Designing a minibinder against RuvA

How can a small helical protein hold on to a surface that mixes greasy side chains, exposed backbone and charged groups? Nonpolar patches need a close fit, while any polar group that is stripped of water needs a new partner. That is the problem at this site on RuvA, the Holliday junction branch migration protein of Gammaproteobacteria. Every structure and binding effect here comes from computation, and none from measurement.

The target sequence is: MISFIKGVLIEKDPTALLIDVNGIGYEVFVPMTTFYTLGDIDSQVSLYTHFVVREDAQQLYGFKSKVDKKVFQELIKVNGIGARTAIAILSGMDSKTLLHCIENKDYALLATVPGIGKKTAERLVYLYKT

The starting binder, 85 residues long, is: DLEAMERLLRRAVREARRRVREGRVSPEARRELRRLFRKALRALRKFASTSDPEKRRQARLVFYVYIGMIMDILEDEEDDEDDDD

Backbone model:
């Protein structure tokens, strides 16, 4: 299991990165909110990762914070939310903003996201506080 | 942000059209993709037409979610190729 990655940013193409770790290139998919925080090509990058292994694919998802990673992991547990959709949710709203809206009961924004109902929102707030 | 959103939409359209031309998209997935593209375009237009910061954030979120759902469908169709051998 790959839980973080640290290396040199070789390529950026929304929403994917190519990161060189001592001569091994890793493709890492990131939310746009993480993507925009990265430096230029050849800069150092450090990300928390979620590793997905399927029979036909191995995919690495990267996050600027542990909170982002935790929110991603909870989102993909929701029926109807795949990894790309979870990355997209975090691309439109970072995890702090998402959880802040839940805490302030700003459900208008949350209601527009497929798969995020009241139960899911409560779970996300609970996990963030623990 | 509008330029990045437009670029992502155009890329998703190109990828979906490519998969349809290759015969790799089921009729059911094709209908769902049409629905999702319409919703994504509506969200993009809403983002472009409003100056309210809250409504802009909402439209951006909705747009990205529909793009993500489109990409999940396209990736699943690729994975479902194993049924065809």
């Amino acid at each position: 299991m790959i839980s973080f990655i640290k290396g040199v940013l070789i390529e950026k193409d929304p929403t994917a990165l190519l990161i060189d770790v001592n001569g091994i290139g890793y493709e890492v998919f990131v939310p746009m909110t993480t993507f925009y925080t990265l430096g230029d090509i050849d800069s150092q990058v450090s990300l928390y990762t979620h590793f997905v292994v399927r029979e036909d694919a191995q995919q690495l998802y990267g996050f600027k914070s542990k909170v982002d990673k935790k929110v991603f992991q909870e989102l993909i547990k929701v029926n109807g939310i795949g990894a790309r959709t979870a990355i997209a949710i975090l691309s439109g709203m970072d995890s702090k903003t998402l959880l802040h809206c839940i805490e302030n009961k700003d459900y208008a924004l949350l209601a527009t996201v497929p798969g995020i109902g009241k139960k899911t929102a409560e779970r996300l707030v609970y996990l963030y506080k623990t | 942000d509008l330029e990045a959103m437009e670029r992502l939409l155009r890329r998703a359209v190109r990828e979906a059209r490519r998969r349809v031309r290759e015969g790799r998209v089921s009729p059911e997935a094709r209908r769902e993709l049409r629905r999702l593209f319409r919703k994504a375009l509506r969200a993009l237009r809403k983002f472009a037409s409003t100056s309210d910061p809250e409504k802009r954030r909402q439209a951006r979120l909705v747009f990205y979610v529909y793009i993500g759902m489109i990409m999940d469908i396209l990736e699943d169709e690729e994975d479902d190729e194993d049924d065809d051998d």

The binder's third helix lies along the target's helical stretch from R84 to G92 and the loop around P114, while its first helix reaches the target's D13 and P14. Each variant is made from, and compared with, the best design so far, which we call the template.

1. We need a binder at least as good as the template, so does G68I clear that bar? No, it is predicted to fall far short. The binder's G68, in helix 3, only grazes the target's R84, T85 and A88, and with isoleucine there the complex cannot be modelled reliably. The two helices probably approach too closely to admit a branched side chain.

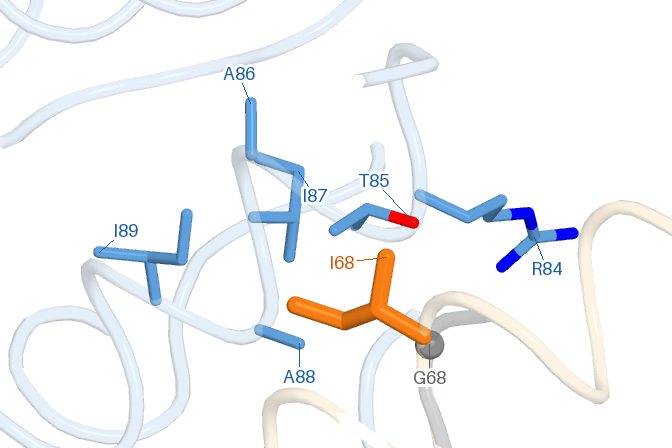
G68I on the template's pose near target R84, T85 and A88, with the old residue in gray, the new in orange and the target's residues in blue. Only one of the repeated predictions is pictured each time, with dashes for its possible hydrogen bonds; a bond that most other predictions lack is treated as absent in the text.

2. Is binding diminished in the D72L variant? Yes, predicted binding is greatly diminished. D72, in helix 3, hydrogen-bonds to the backbone of the target's G82, R84 and T85, and to the T85 side chain. A carboxylate suits the exposed amides at the start of a helix. Leucine can accept no hydrogen bonds, which may be why the variant finds no dependable placement.

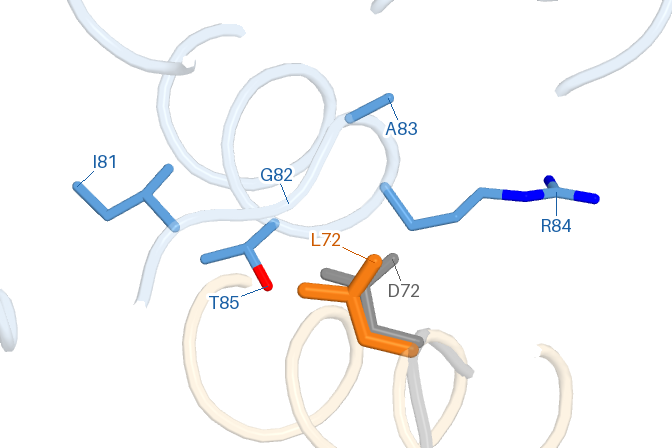
D72L on the template's pose, beside target G82, R84 and T85.

3. Does R11Q raise binding? It does, by a large predicted margin. In helix 1, R11 forms a salt bridge with the target's D13 and a hydrogen bond to the P14 backbone. Glutamine gives up both and rests against the target's T15, while the binder's R7 gains contact with P14 and its V65 with V113. The shorter, neutral side chain may let the binder settle more snugly. This variant becomes the template.

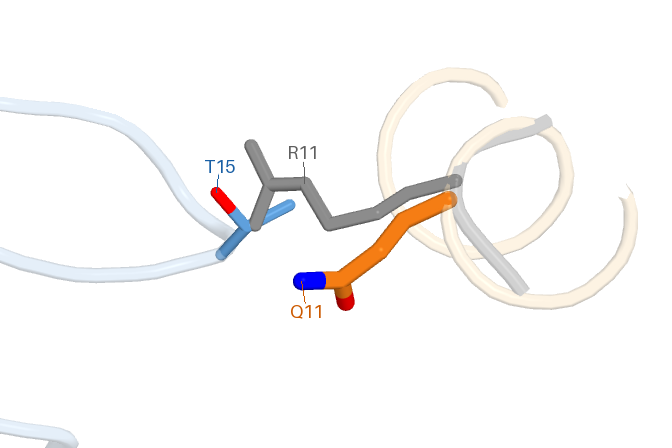
R11Q beside target T15, with the earlier binder laid onto the new pose.

4. What does V65F do to complex formation? It is predicted to disfavor it strongly. V65, in helix 3, nestles among the target's I89, V113 and P114, and phenylalanine leaves the binding arrangement uncertain. Both side chains are hydrophobic, so the likely trouble is a ring too large for the space.

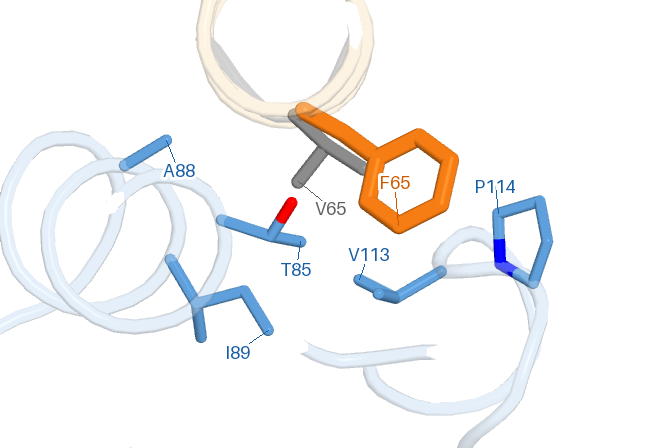
V65F with target I89, V113 and P114.

5. Does Q58L measure up to the template? No, it is computed to be far weaker. Q58, in helix 3, lies against the target's L109. Leucine might seem a natural partner for another leucine, yet no trustworthy complex emerges. That single contact does not explain the loss.

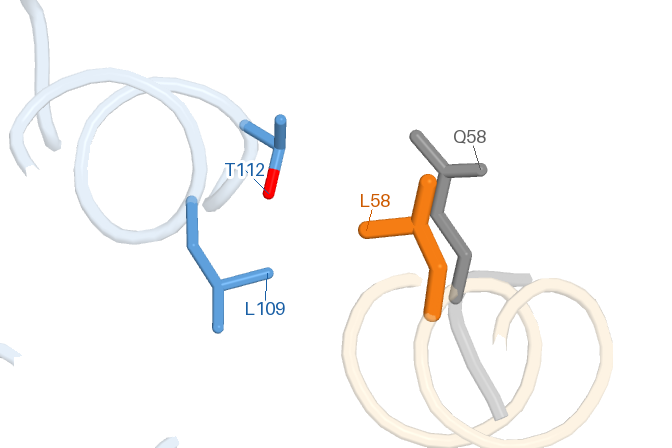
Q58L near target L109 and T112.

6. Does binding suffer with A4W? Yes, it is predicted to weaken. Alanine and tryptophan at this helix 1 position both touch the target's P14, but the binder's Y64 loses the target's G92, and its V65 loses V113. The bulky ring may nudge the binder out of position without earning a new partner.

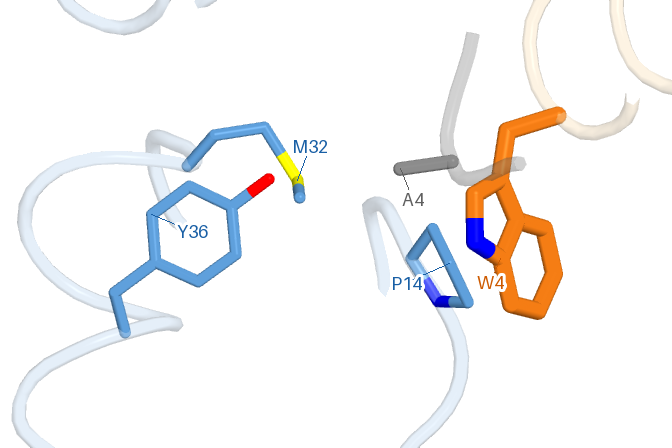
A4W with target P14, M32 and Y36.

7. Does E81I strengthen binding? It doesn't; it lowers predicted binding. Position 81 is in the binder's acidic tail, where neither residue makes lasting contact with the target. A backbone hydrogen bond between the binder's D1 and the target's Y36 disappears, but the contacts offer no clear link to the mutation.

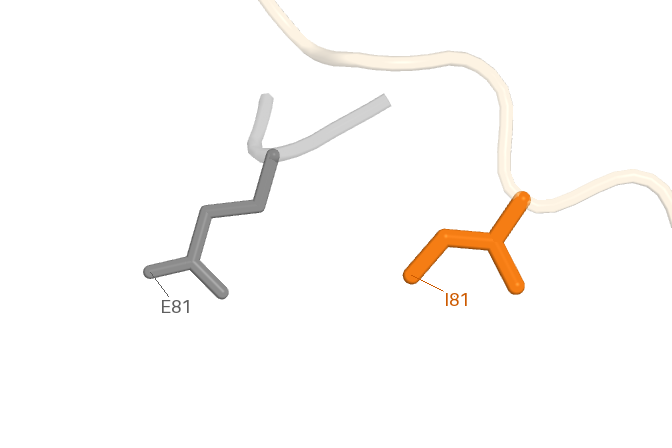
E81I with the earlier binder laid onto the new pose and no target residue close enough to draw.

8. How does M71N affect complex formation? The complex is predicted to be strongly disfavored. Methionine and asparagine at this helix 3 position both meet the target's R84. However, the binder's L61 and V65 lose the target's V113, and its M69 loses P114. Methionine's long nonpolar chain perhaps supports the stem of the arginine, steadying the helix in a way that short, polar asparagine cannot.

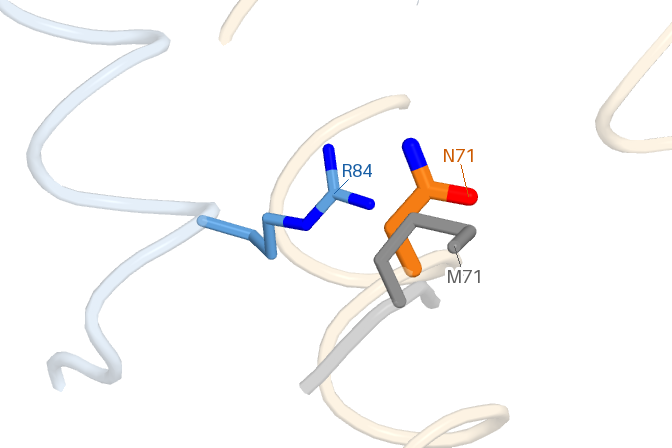
M71N beside target R84.

9. Is Y64V at least as good as the template? No, it falls short in the prediction. The Y64 ring, in helix 3, spans the target's M32, A88, S91 and G92, whereas valine reaches only A88. The binder's L61 and V65 also lose the target's V113, and its M69 loses P114. A shallow patch like this seems to need a broad side chain to cover it.

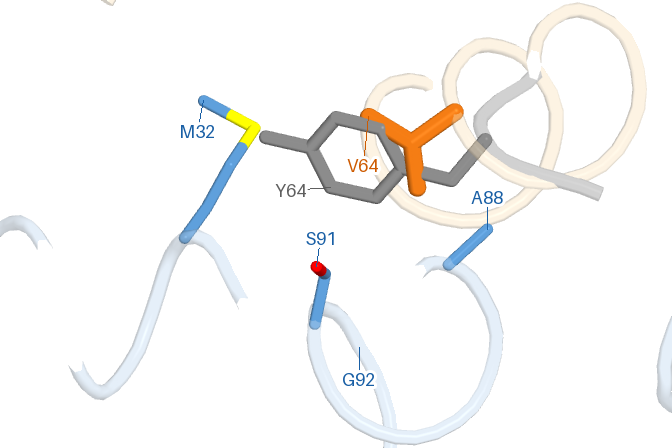
Y64V with target M32, A88, S91 and G92.

10. Is binding diminished by G68T? Yes, the predicted loss is large. Threonine is smaller and more polar than isoleucine, but it too leaves the complex without a reliable model. Both put a branched side chain where glycine skims the target's R84, T85 and A88, which points to a shortage of room.

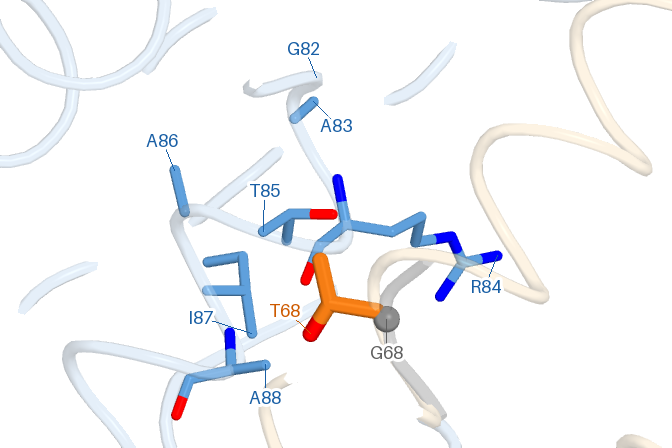
G68T on the template's pose, near target R84, T85 and A88.

11. Does L8V improve binding? It doesn't; predicted binding drops sharply. L8, in helix 1, presses against the target's P14 and T15, which valine scarcely reaches. The hydrogen bond from the binder's D1 to the target's Y36 also goes. Hydrophobic character is apparently of little use here without sufficient length.

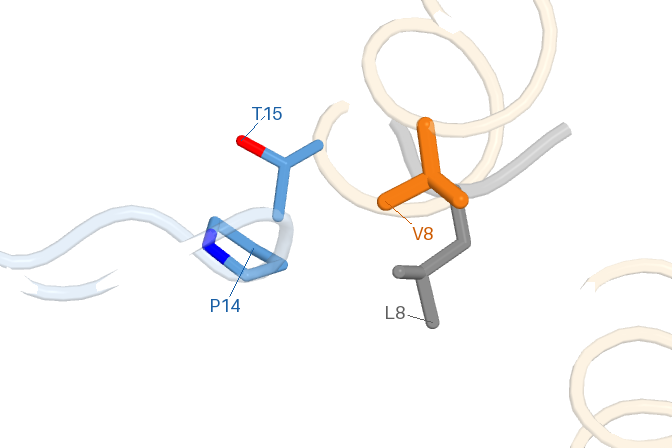
L8V with target P14 and T15.

12. What should we expect of complex formation with D72E? It is predicted to be heavily disfavored. Glutamate keeps the charge, yet no credible complex replaces the one in which aspartate bonds to the target's G82, R84 and T85. Taken with D72L, this suggests that the site needs a carboxylate at just the right distance, and one extra methylene is too much.

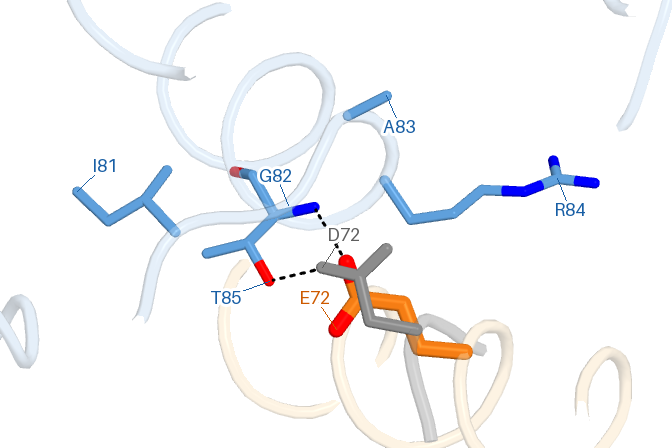
D72E on the template's pose, beside target G82, R84 and T85.

13. Does D79G hold its own against the template? No, it is modelled as a weaker binder. D79, in the tail, forms a salt bridge with the target's R54, whereas glycine makes no persistent contact. The binder's Y64 also loses the target's G92. The missing charge pair could be responsible, but so could the flexibility that glycine adds.

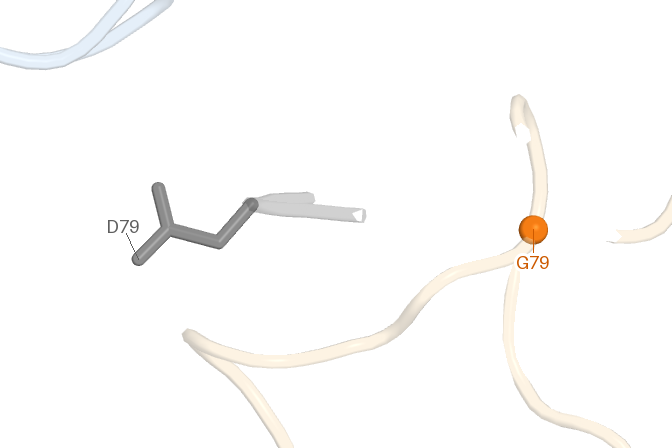
D79G with the earlier binder laid onto the new pose and no target residue within drawing range.

14. Does Q58A weaken binding? Yes, severely, according to the prediction. Alanine removes most of the side chain that meets the target's L109, and the binder's placement becomes doubtful. Since leucine fares badly too, glutamine's length and polar tip may both matter, though the contacts do not establish this.

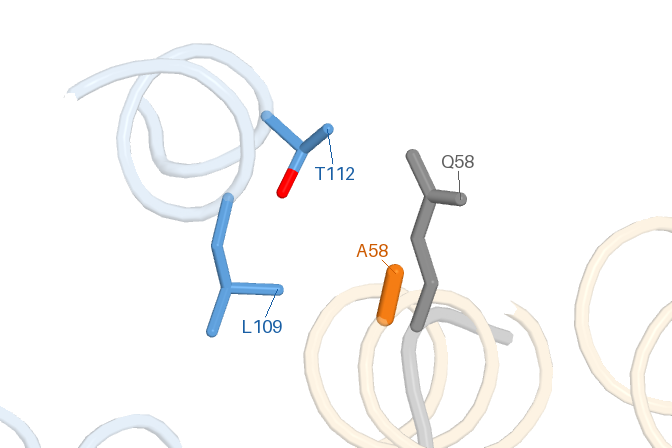
Q58A near target L109 and T112.

15. Does A4Y+E81K raise binding? It doesn't; it is predicted to lower it. Tyrosine keeps alanine's contact with the target's P14 and adds M32, while lysine, like the glutamate it replaces, finds no steady partner. The binder's L8 loses P14, and its D1 loses the bond to Y36. In the tail, D82 and D83 come near the target's D56 and E55, respectively, where like charges should repel. Both positions have also fared worse with other single mutations, so we cannot assign the blame to either.

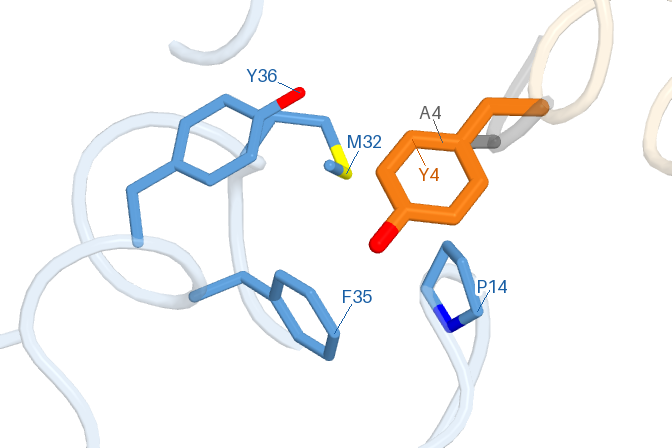
A4Y, one of the two mutations, with target P14, M32 and Y36.

16. What is the effect of L8M+R57Q on complex formation? It is predicted to be favored. Methionine at position 8 keeps the target's P14 and trades T15 for M32, plausibly through its longer, more flexible reach. At position 57, in helix 3, glutamine only brushes the target's G92, as arginine does. The binder's Q58 gains a hydrogen bond to the target's T112 backbone, while its V65 loses V113. Neither mutation is tested alone, so the credit belongs to the pair, and both enter the template.

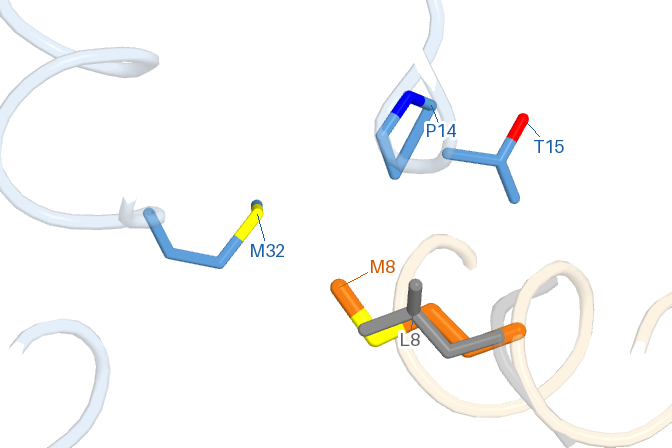
L8M, one of the two mutations, with target P14, T15 and M32.

17. Does V62N clear the bar set by this template? Yes, and it is predicted to surpass it. Valine and asparagine at this helix 3 position both lie against the target's P114. The binder's M69 loses P114, and its D79 loses the salt bridge with R54, so that bridge is evidently dispensable in this model. The contacts do not account for the gain. The mutation is kept.

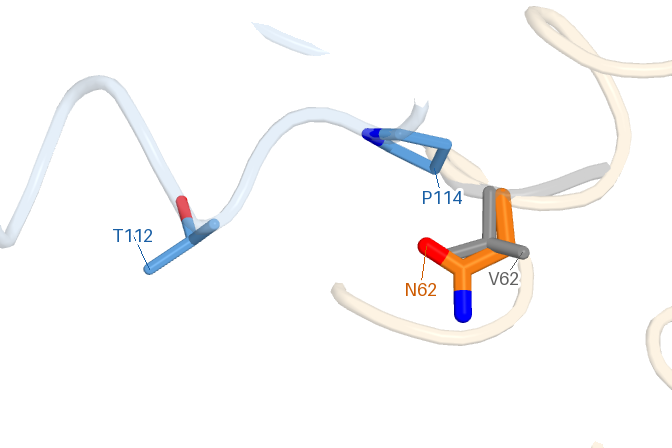
V62N with target T112 and P114.

The best design overall carries L8M+R11Q+R57Q+V62N. It is predicted to bind far better than the starting binder, and its interface is modelled with confidence.

Its sequence is: DLEAMERMLRQAVREARRRVREGRVSPEARRELRRLFRKALRALRKFASTSDPEKRQQARLNFYVYIGMIMDILEDEEDDEDDDD

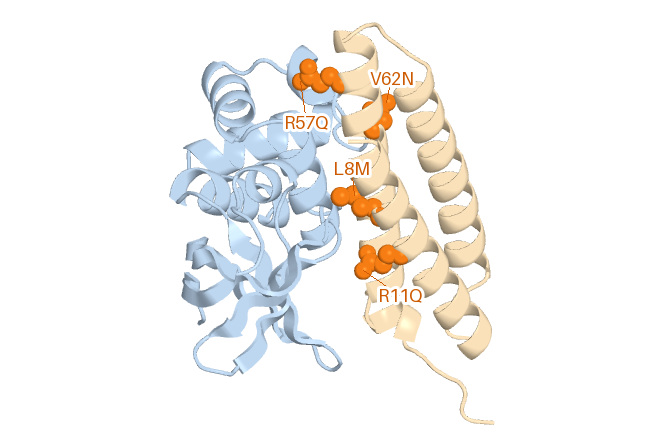
The final complex, with the target in pale blue, the binder in pale orange and the side chains that differ from the start as orange spheres.

So what does this target want from a binder? The predictions favor a closely fitted third helix. It carries aspartate at 72 for the target's backbone around G82 to T85, glycine at 68 where the helices meet, and methionine at 71 against the target's R84, which also pairs with the binder's E75. Compact, hydrophobic V65 fits against the target's I89 and P114, and broad, aromatic Y64 covers M32, A88, S91 and G92. Toward the target's T112 and P114, the models favor glutamine at 58 and asparagine at 62.

On the first helix, facing the target's P14 and T15, they favor a small residue at 4, a long hydrophobic one at 8 and glutamine over arginine at 11. They disfavor branched side chains at 68, extra bulk at 4 or 65, shorter side chains at 8, 58, 64 or 71, and even a conservative replacement at 72. Nor is the tail free to change, since both single mutations there lower predicted binding. Salt bridges alone are a poor guide, because two of the predicted improvements come with the loss of one.